# Side chains at the interface of a minibinder and a phage tail protein

The target is a tail protein, or possibly one domain of it, from an unclassified Dolichocephalovirinae phage. Its binding site combines one face of a helix, a largely hydrophobic patch of strands, and nearby loops.

Target sequence: MANTPILDIPQVSPNQNQKESTINTAVSILEQASNTALAITLTGDRTLTKAQFTRAFHLRFSGQPAAAVITLPATARFFAASNEGSANLTLRSSPTGASVVLAAGDRRLIISDGADVFLLTA

The binder has 90 residues and meets this site with its second and third helices.

Starting design: SRMEKDLEAFKAEYEKIKDLGDDDALVALFMKVLDKHDEHHAENQALFAKMAKKGDPKANFKKAMEVHKMILEYIALMASIEAKVEKLNQ

In silico complex, binder last:
């Protein structure tokens, strides 16, 4: 059984033993993705792993010494991001796709379709 | 909405089976709910991408919060099912 395509959640296989462990993991991933925050301390430009991008709803960035580019995995997601540092952050998924800029102190709801990144909020 | 209609059907199915002591039926229902949640999630992401390009931020925010609320309700149902399965396996 393949994992789910967006959140990479393990699925129960036919006749699997210990199915409760697999569905407990699924609930944990869903709750993390929909209702938790992850603090990410930056030292410069950063490429997020799929786990970093999908195991929290709210990504809280800080620590960048200068303007930095955050590269998101090509995973379609609706999420929140905060720039808690002092320099601009540019969030992009593809090198040629639309990106968003978070100024210091910005908190925004964001959509990525895997290529383009847009603000949902003003 | 289809999300809401599907959720109501899953809740009704859960009510029929929740006290039967059949963990295989509960796991099967859990997997159906998860599969539908993923289907709706993909559809909602495509919708949000279109809405973001059209540029009505107040409408976008309102729709995003409605969808997020529905996502949390799907997760709550799945968590209820998981808790029942865990109890049966104690």
């Amino acid at each position: 059984m393949a994992n789910t395509p967006i959140l990479d959640i393990p699925q129960v296989s036919p006749n699997q033993n210990q199915k409760e462990s697999t569905i407990n993991t699924a609930v944990s991933i869903l709750e993390q993705a929909s209702n938790t925050a992850l603090a990410i301390t930056l030292t410069g430009d950063r490429t997020l792993t799929k786990a970093q991008f999908t195991r929290a709803f709210h990504l809280r960035f800080s620590g960048q010494p200068a303007a930095a580019v955050i590269t998101l995995p090509a995973t379609a997601r609706f999420f929140a991001a905060s720039n808690e540092g002092s320099a601009n952050l540019t969030l992009r998924s593809s090198p040629t796709g639309a990106s968003v800029v978070l100024a210091a102190g910005d908190r925004r709801l964001i959509i990525s379709d895997g290529a383009d990144v847009f603000l949902l909020t003003a | 909405s289809r999300m809401e209609k599907d959720l109501e059907a899953f809740k009704a199915e859960y009510e029929k089976i929740k006290d039967l002591g059949d963990d295989d039926a509960l796991v099967a229902l859990f997997m159906k709910v998860l599969d539908k949640h993923d289907e709706h999630h993909a559809e909602n992401q495509a919708l949000f991408a279109k809405m973001a390009k059209k540029g009505d931020p107040k409408a976008n925010f309102k729709k995003a919060m409605e969808v997020h609320k529905m996502i949390l309700e799907y997760i709550a149902l799945m968590a209820s099912i998981e808790a029942k399965v865990e109890k049966l396996n104690q």

All structures and outcomes here are computational predictions, with no binding experiment behind them. Each variant changes the binder and is built from, and compared with, the best design so far.

## The target's loops and strands

The first variant combines Leu34Tyr and Ala52Gly in helix 2, where Leu34 rests on the target's Ile9 and Ala52 on its Phe118. Computed binding goes down sharply, and both changes are dropped. The binder can no longer be placed with confidence. Tyrosine may be too bulky, or glycine may loosen the helix, but their effects cannot be separated.

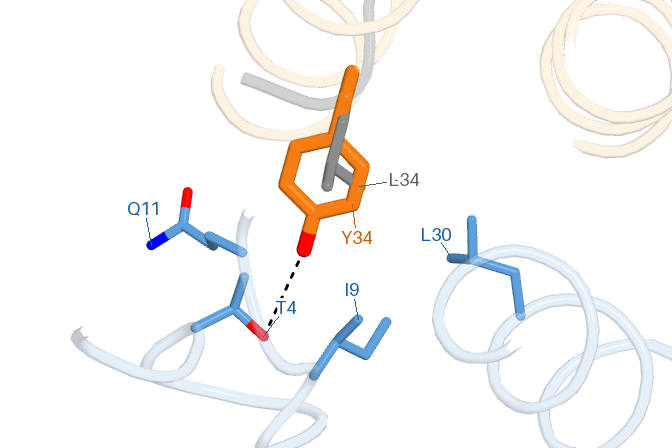
Leu34Tyr, with the old side chain in gray, the new one in orange, and target residues Thr4, Ile9, Gln11 and Leu30 in blue. Throughout, dashed lines are the polar contacts of just the one model drawn; the description keeps to bonds found in a majority of the models.

Asn60Tyr replaces a helix 3 residue that lies against the target's Leu120. This change alone sends computed binding far down, so Asn60 stays. There is no reliable model of the complex to inspect, but a large ring plausibly does not fit so close to this loop.

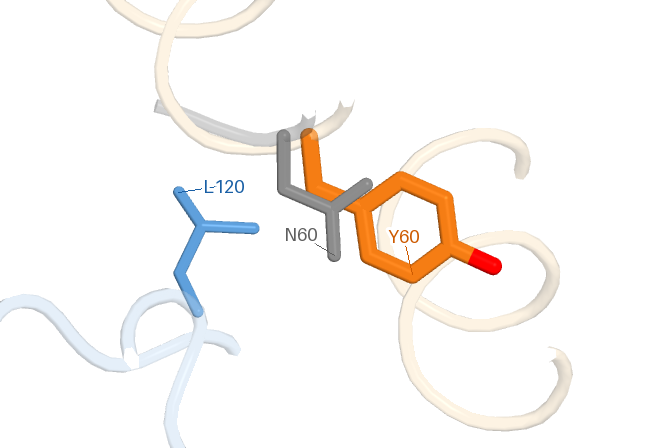
Asn60Tyr beside the target's Leu120.

## Along the target's helix

Leu72Thr alters a helix 3 residue that only grazes the target's Ser34. Computed binding is about the same, and leucine is retained. Threonine brushes the target's Asn35 instead, while the binder's His68 stops packing against Ser34. Neither leucine nor threonine seems to contribute much here.

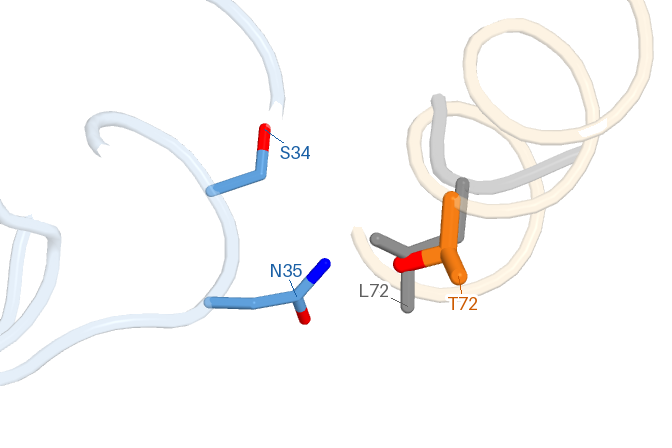
Leu72Thr near the target's Ser34 and Asn35.

Asp23Glu and Glu86Asn come together. The binder's Asp23 has no steady partner, and its Glu86 just reaches the target's Glu20. Computed binding goes up by a large margin, and both changes are carried forward. Asn86 hydrogen bonds to the target's Asn24, whereas Glu23 sits near the like charge of Glu20. Elsewhere, the binder's Val27 and Gln45 gain packing against the target's Ile23 and Ile111, respectively. Trading an acid near Glu20 for a neutral hydrogen-bonding group is a plausible benefit, though neither change is tested alone.

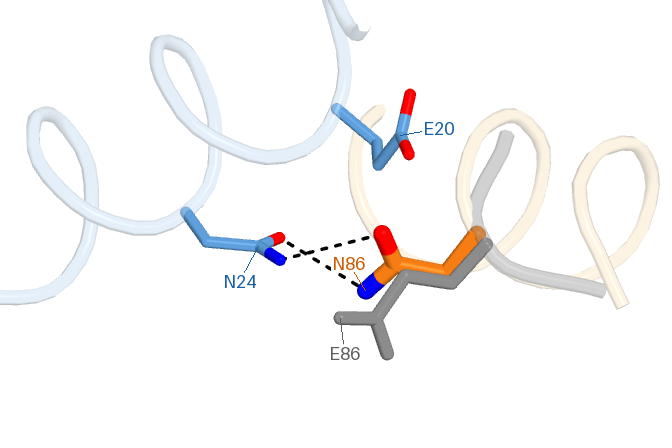
Glu86Asn with the target's Glu20 and Asn24.

## The strand backbone and its surroundings

Gln45Asn shortens a helix 2 side chain that lies against the target's Arg77, Phe78 and Ile111 and hydrogen bonds to the Phe78 backbone. Computed binding goes up, making this the best design so far. Asn45 keeps that bond and adds one to the backbone of the target's Ala76, while the binder's His41 now reaches the target's Leu7. The shorter amide probably matches the spacing of these backbone groups better.

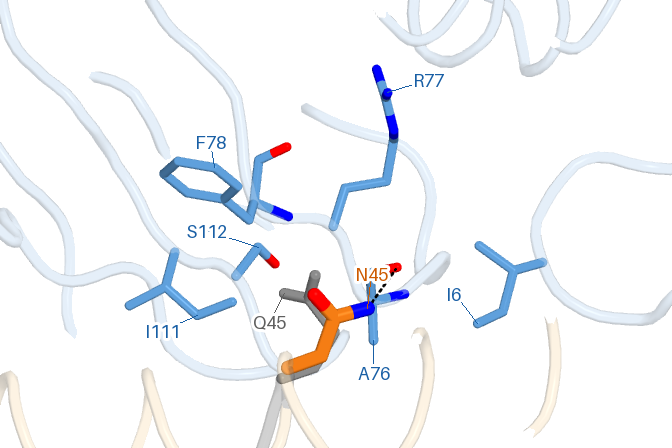
Gln45Asn among the target's Ile6, Ala76, Arg77, Phe78, Ile111 and Ser112.

Ile71Tyr puts a ring on helix 3 where isoleucine makes only glancing contact with the target's Ser34. Computed binding holds steady, and the change is set aside. Tyrosine finds no lasting partner, which suggests the extra bulk goes unused. The binder's His41 also loses its packing against the target's Ile6 and Leu7, at no evident cost.

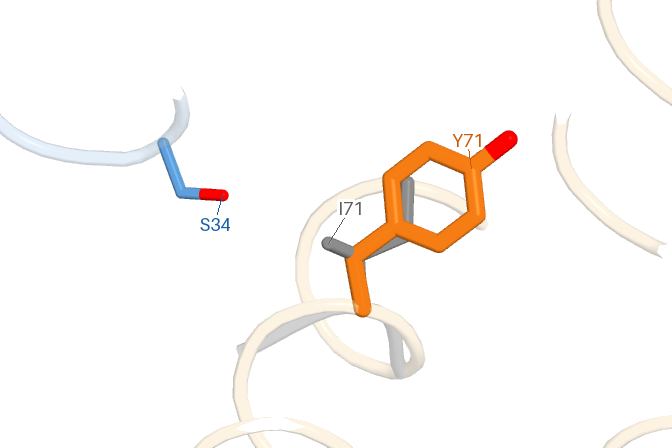
Ile71Tyr and the target's Ser34.

## The face of binder helix 2 and its neighbors

Asp24Glu lengthens an acid that forms a salt bridge with the target's Lys19. There is no real shift in computed binding, and Asp24 remains. Glutamate makes no steady contact, so the bridge appears dispensable, as ion pairs exposed to water often are.

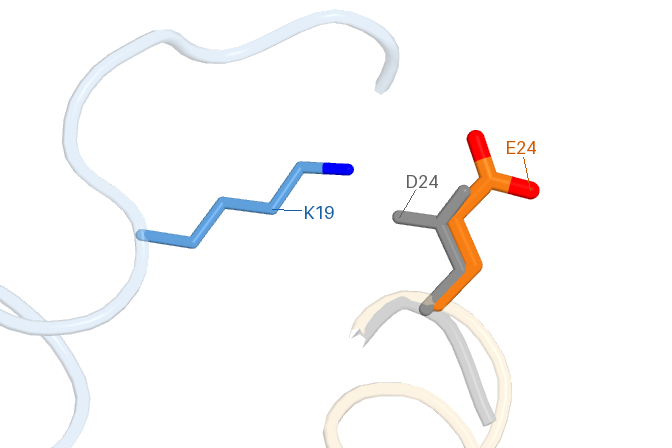
Asp24Glu and the target's Lys19.

Phe48Ser removes a ring that sits against the target's Phe78, Ile111 and Leu120. Computed binding goes down steeply, and phenylalanine is kept. Serine reaches only Ile111, and the binder's Asn60 and His68 lose their hydrogen bonds to the target's backbone. New contacts, including a salt bridge from the binder's Lys53 to the target's Asp116, do not compensate. The ring likely anchors the binder by covering a hydrophobic patch that a small polar group cannot fill.

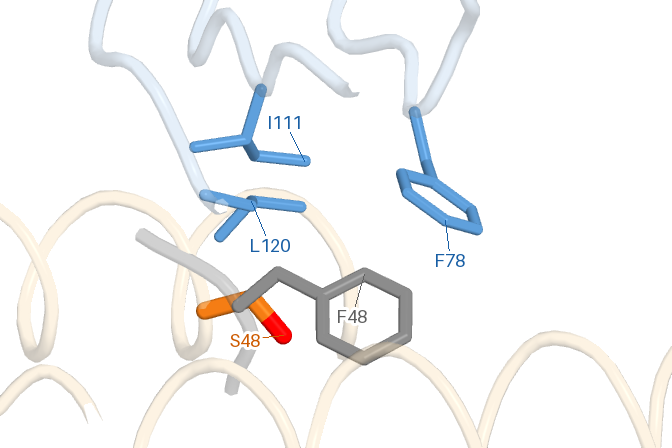
Phe48Ser with the target's Phe78, Ile111 and Leu120.

Glu23Gln neutralizes the binder acid lying close to the target's Glu20. Computed binding hardly moves, so Glu23 stays. Glutamine lightly touches the target's Lys19. Any repulsion between the two acids is apparently too mild to matter.

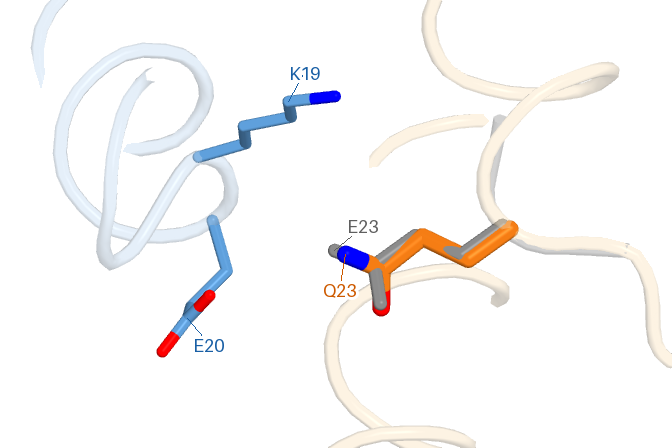
Glu23Gln near the target's Lys19 and Glu20.

The next variant pairs Asp38Leu in helix 2 with Phe61Trp in helix 3. Asp38 skims the target's Thr4, and Phe61 leans on its Leu109 and Thr121. Computed binding goes down, and neither change is adopted. Leu38 settles against Thr4 and Trp61 keeps the same partners, but the binder's His41 loses its hold on the target's Ile6 and Leu7. That loss also accompanies Ile71Tyr without penalty, so the contacts do not fully explain the result.

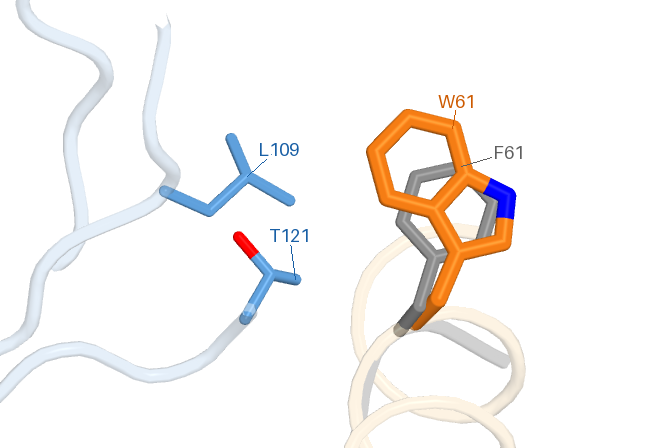
Phe61Trp beside the target's Leu109 and Thr121.

His41Tyr enlarges the ring that rests on the target's Ile6 and Leu7. With it, computed binding goes up, and Tyr41 joins the best design so far. Tyrosine preserves the packing and adds a hydrogen bond to the target's Arg77, while the binder's His68 gains contact with the target's Phe78. The position seems to suit a ring with a polar tip, able to serve hydrophobic and polar neighbors at once.

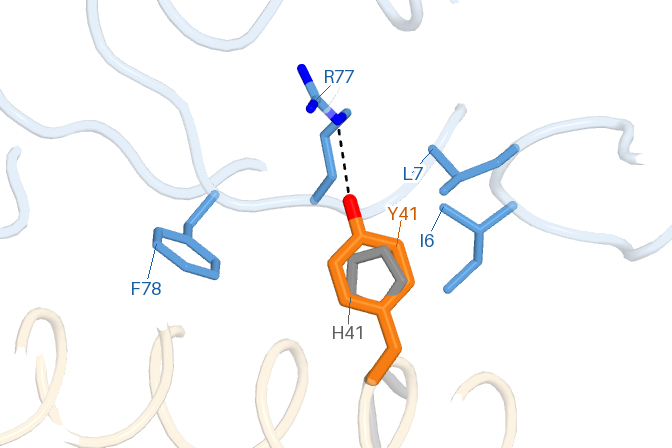
His41Tyr among the target's Ile6, Leu7, Arg77 and Phe78.

## The target's helix and flanking loops

Met31Gln, Phe61Glu and Leu72Asn each swap a hydrophobic side chain for a polar one. Met31 contacts the target's Val12, Phe61 its Leu109 and Thr121, and Leu72 only faintly its Ser34. Computed binding goes up, and all three are carried forward.

Gln31 merely brushes the target's Gln11 and Val12, and Glu61 keeps only Thr121. Asn72, however, hydrogen bonds to the target's Ser34 and Asn35. The binder's His68 also gains a bond to Ser34, and its His37 meets the target's Leu30. The new polar network is a reasonable explanation, but no single change can be credited.

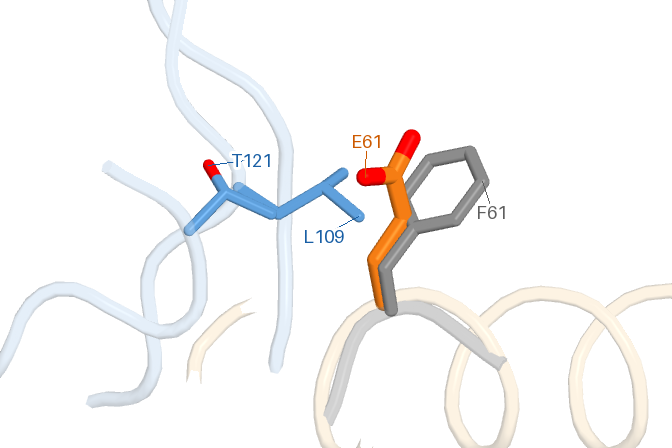
Phe61Glu beside the target's Leu109 and Thr121.

Glu82Ala trims a helix 3 side chain that lies across the target's Ile23, Asn24 and Val27. Computed binding is essentially unchanged, and Glu82 is retained. Alanine touches only Ile23, suggesting that glutamate's longer reach adds little.

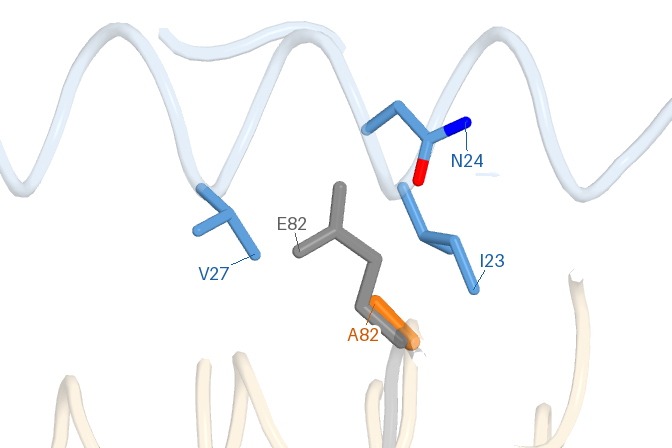
Glu82Ala with the target's Ile23, Asn24 and Val27.

Asn86Gln extends the amide that hydrogen bonds to the target's Asn24. This leaves computed binding about level, and Asn86 stays. Glutamine turns to the target's Glu20, lying against it and bonding to its backbone, while the binder's Glu82 takes over the bond to Asn24. Either neutral amide seems able to find a partner here.

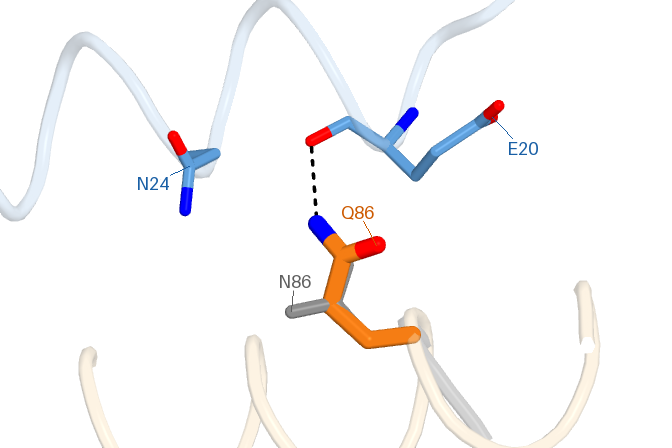
Asn86Gln with the target's Glu20 and Asn24.

Phe30Tyr adds a hydroxyl to a helix 2 ring that covers the target's Ile23, Ala26 and Val27. Computed binding shows no clear difference, and the change is not kept. Tyrosine retains only Ile23, which loses its contact with the binder's Val85. The contacts do not show why this thinner packing is tolerated.

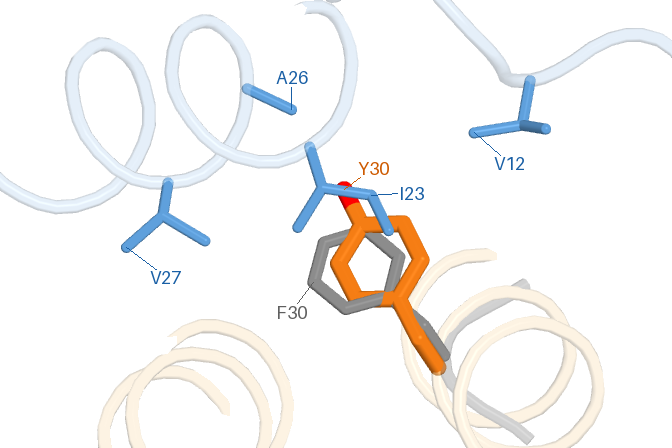
Phe30Tyr near the target's Val12, Ile23, Ala26 and Val27.

## The two ends of the interface

Lys53Met removes the charge from a helix 2 residue lying against the target's Phe118. Computed binding stays about where it is, and lysine remains. Methionine makes the same contact, so the target's ring probably uses just the nonpolar stretch of either side chain.

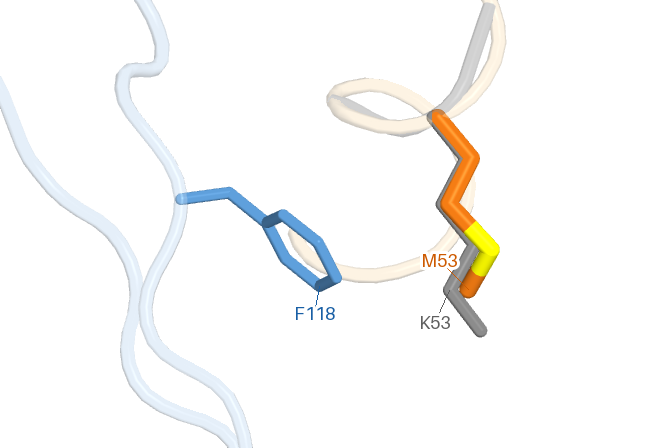
Lys53Met beside the target's Phe118.

At the other end, Glu82Ser replaces the glutamate spanning the target's Ile23, Asn24 and Val27. Again computed binding is little affected, and Glu82 stays. Serine touches Ile23 and hydrogen bonds to Asn24. Together with the alanine variant, this suggests that the position needs neither length nor charge.

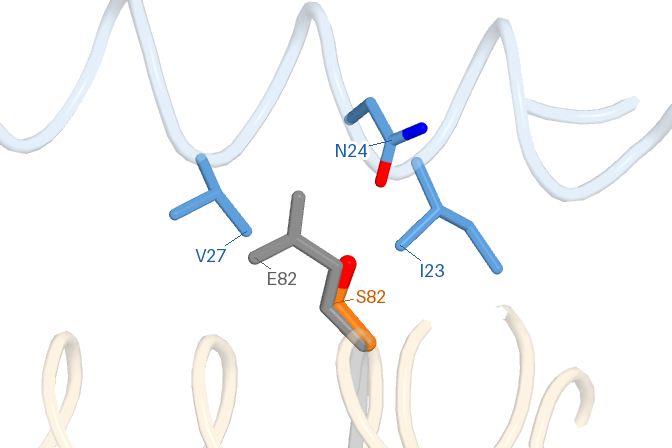
Glu82Ser with the target's Ile23, Asn24 and Val27.

## The strand patch and the adjoining helix

Ala52Val is combined with Asn72Leu. Ala52 sits against the target's Phe118, and Asn72 hydrogen bonds to its Ser34 and Asn35. Computed binding goes down, so both changes are discarded. Valine reaches the target's Ile111 and Leu120 as well as Phe118, but the binder's Asn60 loses its bond to the Leu120 backbone. Leu72 touches Asn35, though its side chain cannot hydrogen bond. Crowding by valine, the loss of asparagine's bonds, or both could be responsible.

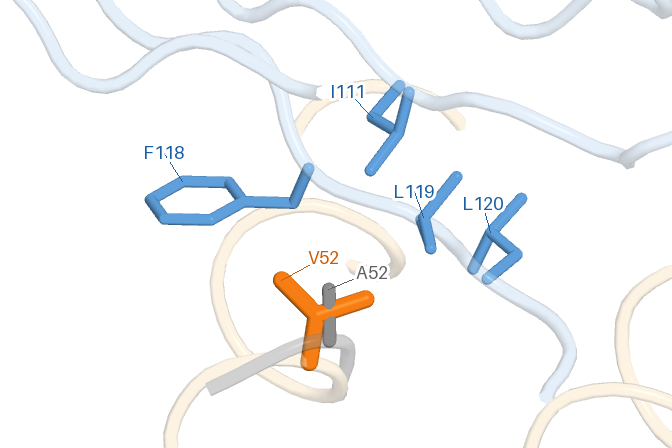
Ala52Val among the target's Ile111, Phe118, Leu119 and Leu120.

Tyr41His, Asn45Glu and Ala79Thr are made together. Tyr41 rests on the target's Ile6 and Leu7 and bonds to its Arg77. Asn45 bonds to the target's backbone at Ala76 and Phe78, and Ala79 grazes the target's Val27 and Glu31. Computed binding goes down, and none is kept.

His41 gives up Leu7 and the Arg77 bond, bonding to the Ala76 backbone instead. Glu45 bonds to the backbone at Arg77 and Phe78, while Thr79 remains marginal. Reversing the favorable His41Tyr probably contributes, and glutamate lacks an amide's hydrogen-bond donor, but this variant cannot apportion the loss.

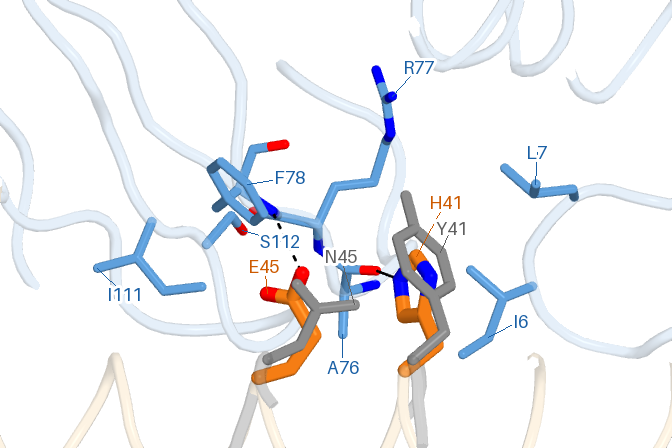
Asn45Glu and Tyr41His among the target's Ile6, Leu7, Ala76, Arg77, Phe78, Ile111 and Ser112.

## The whole interface

The best design overall carries Asp23Glu, Met31Gln, His41Tyr, Gln45Asn, Phe61Glu, Leu72Asn and Glu86Asn. Its computed binding is far above that of the starting design.

Final design: SRMEKDLEAFKAEYEKIKDLGDEDALVALFQKVLDKHDEHYAENNALFAKMAKKGDPKANEKKAMEVHKMINEYIALMASIEAKVNKLNQ

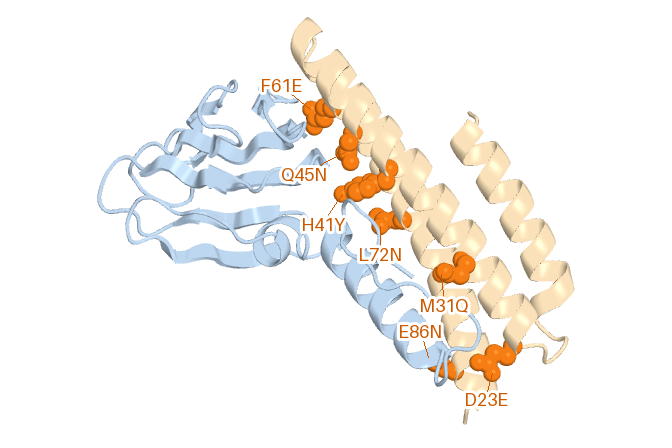
The final complex, with the target in pale blue, the binder in pale orange, and side chains that differ from the start as orange spheres.

The predictions most clearly favor three features of binder helix 2, each supported by a single change. Position 48 wants a large hydrophobic side chain, here phenylalanine, over the target's Phe78, Ile111 and Leu120. Position 45 wants a short amide to pair with the target's backbone. Position 41 prefers tyrosine, which packs against a target loop while bonding to the target's Arg77.

Along helix 3, the predictions favor neutral amides facing the polar residues of the target's helix: asparagine at binder position 72, and asparagine or glutamine at 86. This evidence is less direct because the gains come from combined changes. Binder positions 23, 24, 30, 53, 71 and 82 tolerate the substitutions tried singly.

The predictions argue against a small polar residue at binder position 48 and a bulky ring at 60. More tentatively, they favor leaving the binder's Leu34 and Ala52 alone. Overall, they favor a binder that covers the hydrophobic strand patch and supplies well-spaced hydrogen-bonding groups around it, without added bulk near the target's Leu120.